A binder for this bacterial RNA-binding protein has to cover a mixed surface: nonpolar side chains on helices, an adjoining strand with backbone groups available for hydrogen bonding, and charged residues around both. Burying nonpolar surface generally pays, while burying a polar group without a partner costs energy.

Target sequence: MKEPPVHLKNIIRRVLDSCRKEPDAGLLKLWDLWDSAVGSIIAENAQPAAFKGRLLIVQVSSSTWLQHLHFLKRDLIRKINDALGEEMLDEIKFKIGSVDWRR

Starting minibinder, 89 residues: SRQRRLFAAIVKEALETELQTLREQGAPEARKRKVESEIRRVEENPNAPLETQARALEAKIAAIQKEGDIVMLRRIRAVLEKALEEVSQ

The predicted pose of the binder on its target:
Amino acid sequence: MKEPPVHLKNIIRRVLDSCRKEPDAGLLKLWDLWDSAVGSIIAENAQPAAFKGRLLIVQVSSSTWLQHLHFLKRDLIRKINDALGEEMLDEIKFKIGSVDWRR
Amino acid sequence: SRQRRLFAAIVKEALETELQTLREQGAPEARKRKVESEIRRVEENPNAPLETQARALEAKIAAIQKEGDIVMLRRIRAVLEKALEEVSQ
Repeated sequence: MKEPPVHLKNIIRRVLDSCRKEPDAGLLKLWDLWDSAVGSIIAENAQPAAFKGRLLIVQVSSSTWLQHLHFLKRDLIRKINDALGEEMLDEIKFKIGSVDWRR
Repeated sequence: SRQRRLFAAIVKEALETELQTLREQGAPEARKRKVESEIRRVEENPNAPLETQARALEAKIAAIQKEGDIVMLRRIRAVLEKALEEVSQ
């Protein structure tokens, strides 16, 4: 008896569907717009990592960049909300972390 | 039972991806040990029913979504997408 590929395929697809397309539709949209919203120089050194309610957590490549972006926080929030077309974001927290996935 | 073992291998790969990501993130040892024990449980019971294995993986994905860990979720999703392509050939 062998229906094996059909049944296994359906189980894998079900688990993929449970992933939800992204944890938040706004974050998926922001991921696509990131470079244009913050500019290529910032995008090379910072990336969105998580979105909790109206808080964006951004991973930053170095402590120098963390300090720099901290001073620009209000301007970044405004730029990101403008790019999203609605006021989705109230706050950004920056943390140092890997940006390997952008390769 | 072949399907069960194939799915167990897929679940193991997803858990190994989680463990590697936690290591890159500097996660607490307790979190990494929990994932290591989950990998061992899959290795010890590769013939668990497909539904049981699927529900466990769905619960893990839901926990990751609740944490908002985009990198982890995308990496686990990639493992599952690759597996779906391989099974569909």

Everything here is computational, with structures and outcomes coming from prediction rather than an assay. Each round changes the incumbent, the best binder so far, and only improvements carry forward.

## Round 1: positions 65 and 68

Q: Binder Gln65 hydrogen-bonds to the backbone of target Ser18 and Cys19, while loop residue Gly68 grazes the target strand. Does changing glutamine 65 to tryptophan and glycine 68 to leucine favour predicted binding or disfavour it?

A: Neither, it seems. Trp65 keeps the Ser18 bond and touches target Glu22, but binder Ile70 loses its backbone bond to target Ala49. Gains and losses may cancel.

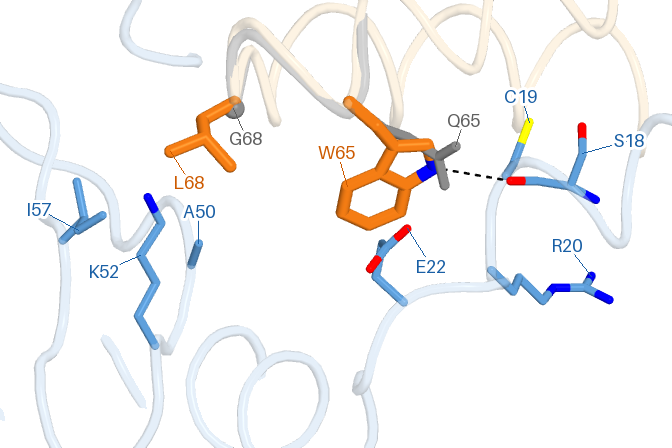
Glutamine 65 to tryptophan and glycine 68 to leucine, with the old binder overlaid on the new pose: old side chains gray, new ones orange, and target residues including Ser18, Cys19 and Glu22 blue. These views use one predicted model apiece and draw its polar contacts as dashes; a bond that most other predictions lack is treated as absent in the text.

## Round 2: position 71

Q: Val71, on binder helix 4, rests against target Trp101. Does valine 71 to isoleucine weaken or strengthen predicted binding?

A: It strengthens it, and the change is kept. Ile71 contacts target Gln47 and Ala49 and makes a backbone hydrogen bond with Ala49. The extra carbon probably helps seat it against the strand.

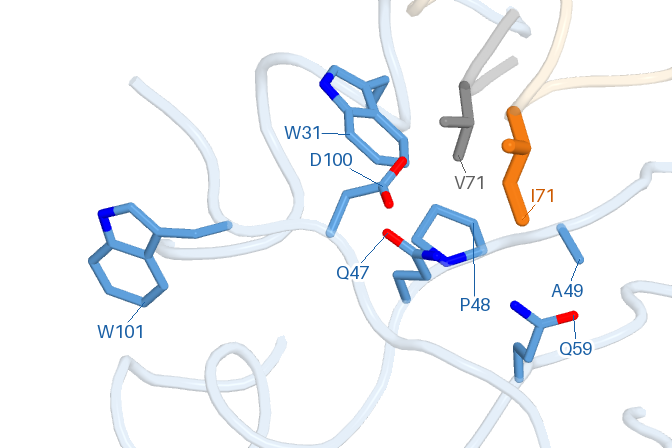
Valine 71 to isoleucine, with target Gln47, Ala49 and Trp101.

## Round 3: position 67

Q: Glu67, on binder helix 3, only brushes target Lys52. If we change glutamate 67 to alanine, does modelled binding suffer?

A: No, it holds steady. Ala67 also makes little contact, suggesting a peripheral position.

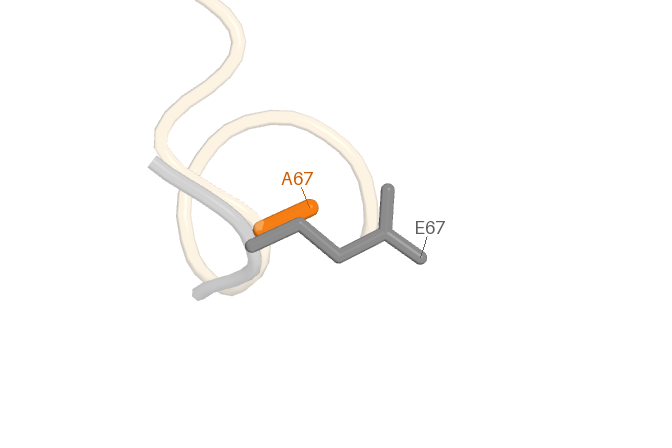
Glutamate 67 to alanine, with no target residue near enough to draw.

## Round 4: position 74

Q: Arg74, on binder helix 4, lies against target Trp31 and forms a salt bridge with Asp100. Does arginine 74 to lysine disrupt the predicted association?

A: No, it is essentially unaffected. Lys74 still covers Trp31 and pairs with target Asp32 instead, apparently an even trade.

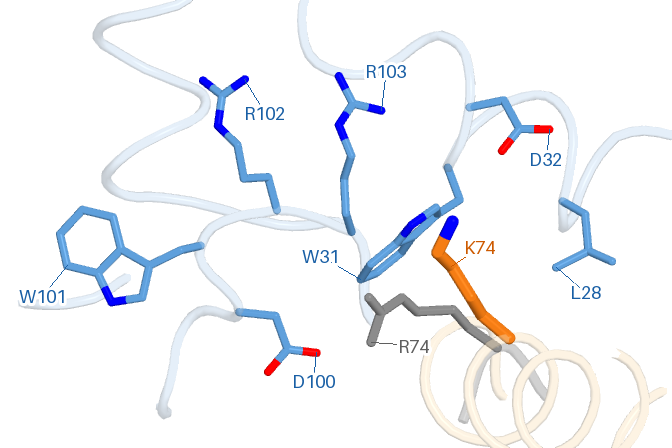
Arginine 74 to lysine, with target Trp31, Asp32 and Asp100.

## Round 5: position 6

Q: Leu6, on binder helix 1, touches target Leu8. Would leucine 6 to arginine disrupt computed binding?

A: No, it looks undisturbed. Arg6 still meets Leu8, presumably through its hydrocarbon stem.

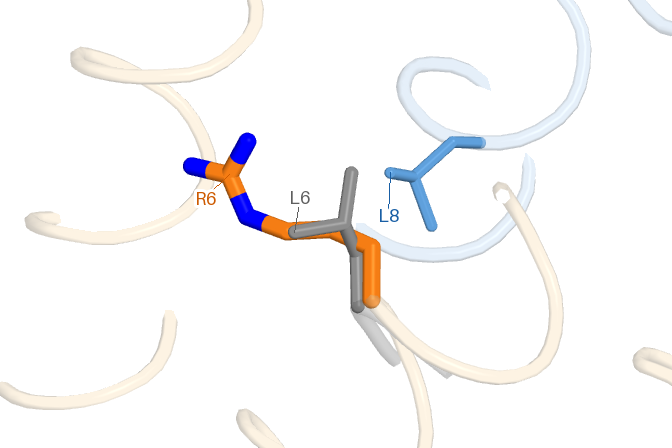
Leucine 6 to arginine, with target Leu8.

## Round 6: positions 3 and 51

Q: Binder Gln3, on helix 1, touches target Pro5 and hydrogen-bonds to the Leu8 backbone. Binder Glu51, on helix 3, pairs with target Arg14. Does changing glutamine 3 to isoleucine and glutamate 51 to serine favour predicted binding or disfavour it?

A: It disfavours it. The variant cannot be placed reliably, so its contacts are unknown. Isoleucine lacks a hydrogen-bonding side chain and serine lacks a charge; either loss could be responsible.

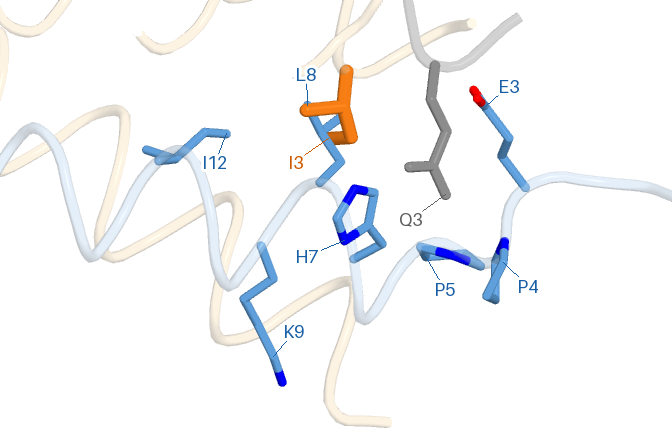
Glutamine 3 to isoleucine, overlaid on the earlier design's pose, with target Pro5 and Leu8.

## Round 7: positions 73 and 83

Q: On binder helix 4, Leu73 contacts target Cys19 and Leu28, while Ala83 grazes target Ile12. Does changing leucine 73 to isoleucine and alanine 83 to histidine weaken or strengthen modelled binding?

A: Neither; it is steady. Ile73 has no consistent contact and His83 remains marginal. Binder Arg77 now reaches target Leu16, which may compensate.

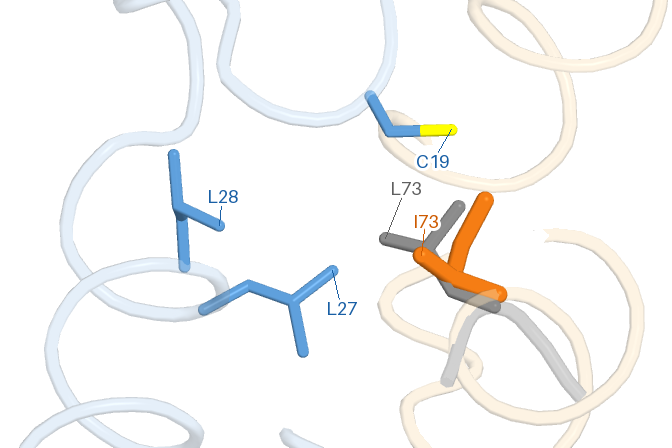
Leucine 73 to isoleucine, with target Cys19, Leu27 and Leu28.

## Round 8: positions 51 and 80

Q: Binder Glu51 pairs with target Arg14, and Leu80, on helix 4, meets target Val15 and Leu16. If we change glutamate 51 to aspartate and leucine 80 to phenylalanine, does predicted binding suffer?

A: No, it improves, and both changes enter the incumbent. Asp51 keeps the salt bridge, while Phe80 additionally reaches target Ile12. Extra burial may help, but neither change is tested alone.

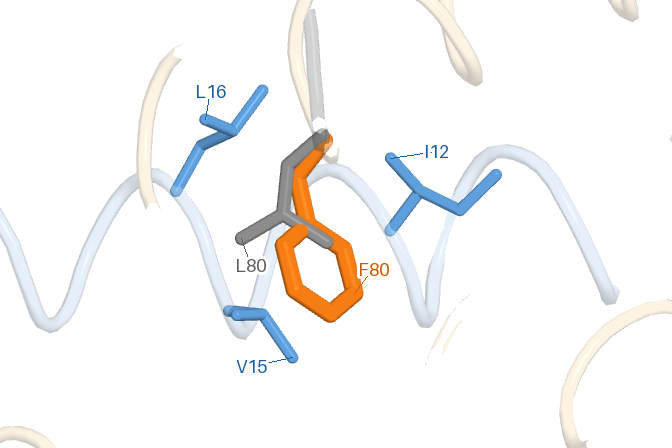
Leucine 80 to phenylalanine, with target Ile12, Val15 and Leu16.

## Round 9: positions 50 and 87

Q: Binder Leu50, on helix 3, touches target His7 and Ile11; Val87, on helix 4, touches target Leu8, Lys9 and Ile12. Does changing leucine 50 to phenylalanine and valine 87 to tyrosine disrupt the computed association?

A: No, it stays about level. Phe50 keeps only Ile11, and Tyr87 only Leu8. The contacts do not explain why these losses are tolerated.

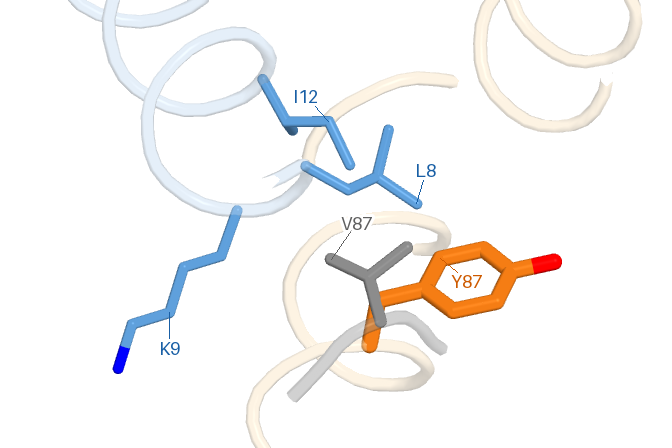
Valine 87 to tyrosine, with target Leu8, Lys9 and Ile12.

## Round 10: position 74

Q: Binder Arg74 still engages target Trp31 and Asp100. Would arginine 74 to aspartate disrupt predicted binding?

A: Yes, it is disrupted. Asp74 hardly reaches Trp31, and the salt bridges from binder positions 74 and 75 to Asp100 disappear. A short acid probably suits neither the aromatic ring nor the nearby negative charge.

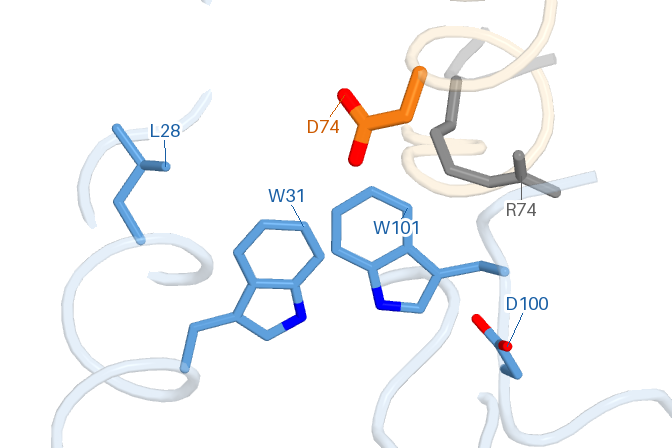
Arginine 74 to aspartate, with target Trp31 and Asp100.

## Round 11: positions 77 and 80

Q: On binder helix 4, Arg77 touches target Leu28 and pairs with Asp32, while Phe80 covers target Ile12, Val15 and Leu16. Does changing arginine 77 to isoleucine and phenylalanine 80 to leucine favour modelled binding or disfavour it?

A: It favours it, and both changes are kept. Ile77 spans target Cys19 and Leu28, while the restored Leu80 gives up Ile12. Nonpolar packing may outweigh the lost salt bridge, though the two changes cannot be separated.

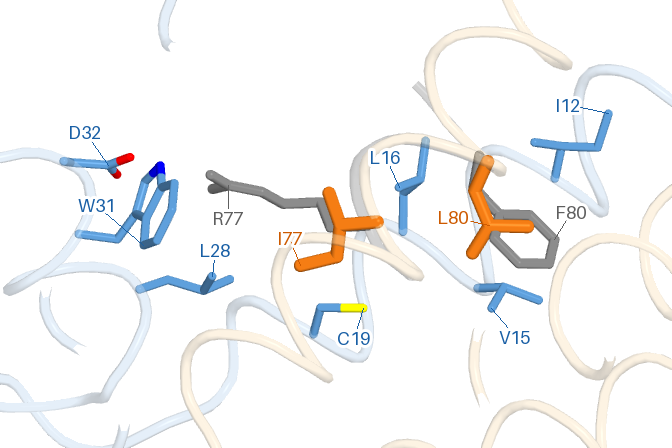
Arginine 77 to isoleucine and phenylalanine 80 to leucine, with target Val15, Leu16, Cys19 and Leu28.

## Round 12: position 70

Q: Ile70, early in binder helix 4, nestles among target Leu27, Trp31, Pro48, Ala49 and Ala50. Does isoleucine 70 to phenylalanine weaken or strengthen predicted binding?

A: It weakens it greatly. Phe70 reaches target Leu30 and Phe51 but leaves Trp31 and Ala50, and binder Leu73 and Ile77 both lose target Leu28. The ring seems too bulky to fit without unsettling its neighbours.

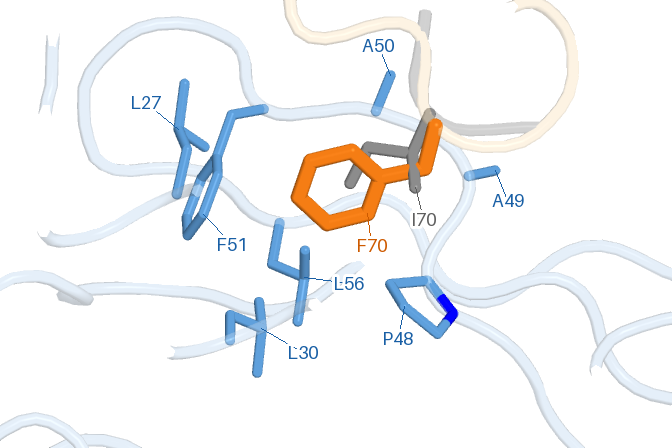
Isoleucine 70 to phenylalanine, with target Leu27, Leu30 and Phe51.

## Round 13: position 71

Q: Binder Ile71 lies against target Gln47, Ala49 and Gln59. If we change isoleucine 71 to glutamate, does computed binding suffer?

A: Yes, it suffers. Glu71 keeps the backbone bond and adds hydrogen bonds to target Gln59 and Trp101, but loses the packing along the strand. Those bonds probably cannot repay that loss and the cost of stripping water from a charge.

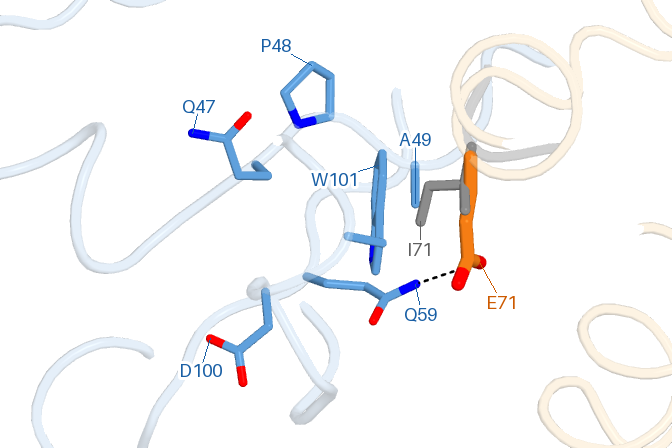
Isoleucine 71 to glutamate, with target Gln47, Ala49, Gln59 and Trp101.

## Round 14: positions 70 and 75

Q: Binder Ile70 fills the pocket by target Leu27 and Trp31, and Arg75, on the same binder helix, pairs with target Asp100. Does changing isoleucine 70 to lysine and arginine 75 to histidine disrupt the predicted association?

A: Yes, severely. The binder shifts, neither new residue holds a contact, and backbone bonds from binder Gly68 and Ile71 to the strand vanish. A charge in a nonpolar pocket is a plausible cause, though the lost salt bridge may contribute.

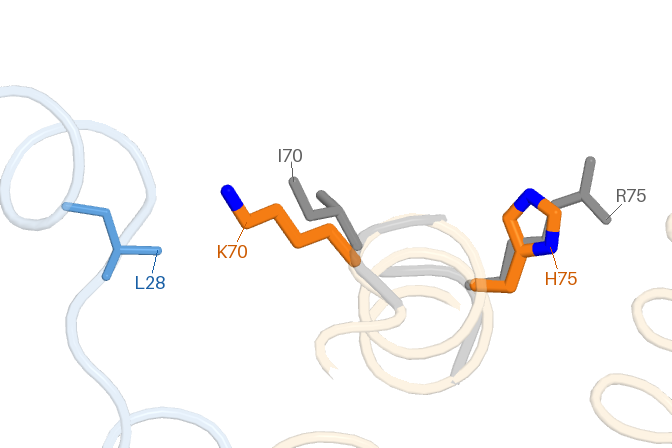
Isoleucine 70 to lysine and arginine 75 to histidine near target Leu28, with the old binder overlaid on the new pose.

## Round 15: position 70

Q: Binder Ile70 spans the pocket from target Trp31 to Ala49. Would isoleucine 70 to valine disrupt modelled binding?

A: Yes, it is disrupted. Val70 keeps the other pocket contacts but loses Trp31, and binder Ile77 trades target Leu28 for Leu16. One carbon fewer apparently underfills the space.

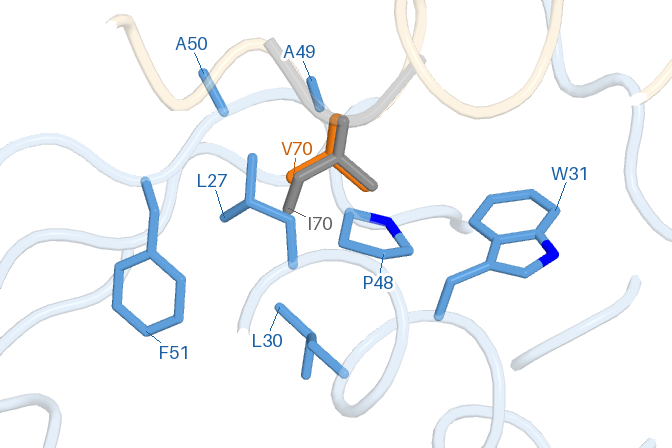
Isoleucine 70 to valine, with target Leu27, Trp31 and Ala49.

## Round 16: position 74

Q: In the incumbent, Arg74 rests on target Trp31 without a salt bridge. Does arginine 74 to valine favour predicted binding or disfavour it?

A: It favours it, and the change is kept. Val74 preserves the Trp31 contact, probably without the cost of an unpaired, flexible charge. This fits the earlier variants: lysine keeps that contact and holds level, whereas aspartate largely loses it and falls behind.

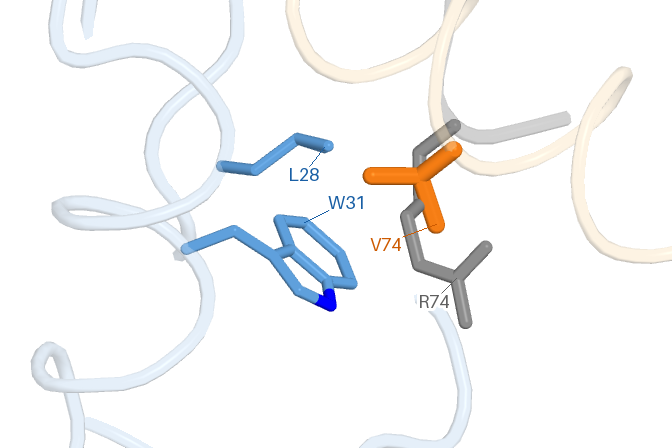
Arginine 74 to valine, with target Leu28 and Trp31.

## What this target wants

The best design comes from round 16 and is predicted to bind far better than the start. It carries glutamate 51 to aspartate, valine 71 to isoleucine, arginine 74 to valine and arginine 77 to isoleucine.

Final sequence: SRQRRLFAAIVKEALETELQTLREQGAPEARKRKVESEIRRVEENPNAPLDTQARALEAKIAAIQKEGDIIMLVRIIAVLEKALEEVSQ

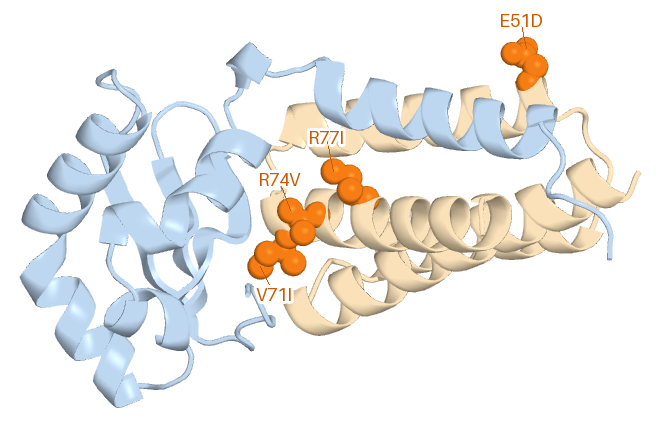
The final complex, with the target pale blue, the binder pale orange and side chains that differ from the start as orange spheres.

The predictions favour branched, nonpolar side chains along binder helix 4: isoleucine at 70 in the pocket, isoleucine at 71 against the strand, valine at 74 on target Trp31 and, less certainly, isoleucine at 77. Backbone hydrogen bonds from binder positions 68, 70 and 71 fasten this region to target Ala49 and Phe51.

Binder Phe7, Leu57, Leu80, Leu84 and Val87 help cover the target helix from Leu8 to Leu16. Around them, the best model keeps acids at binder positions 51 and 58 facing target Arg14, Arg75 facing target Asp100, and Gln3 bonded to the target backbone.

The predictions argue against acids at 71 or 74, against a larger or smaller residue at 70 (and probably a charged one), and against removing the polar contacts at 3 and 51 together.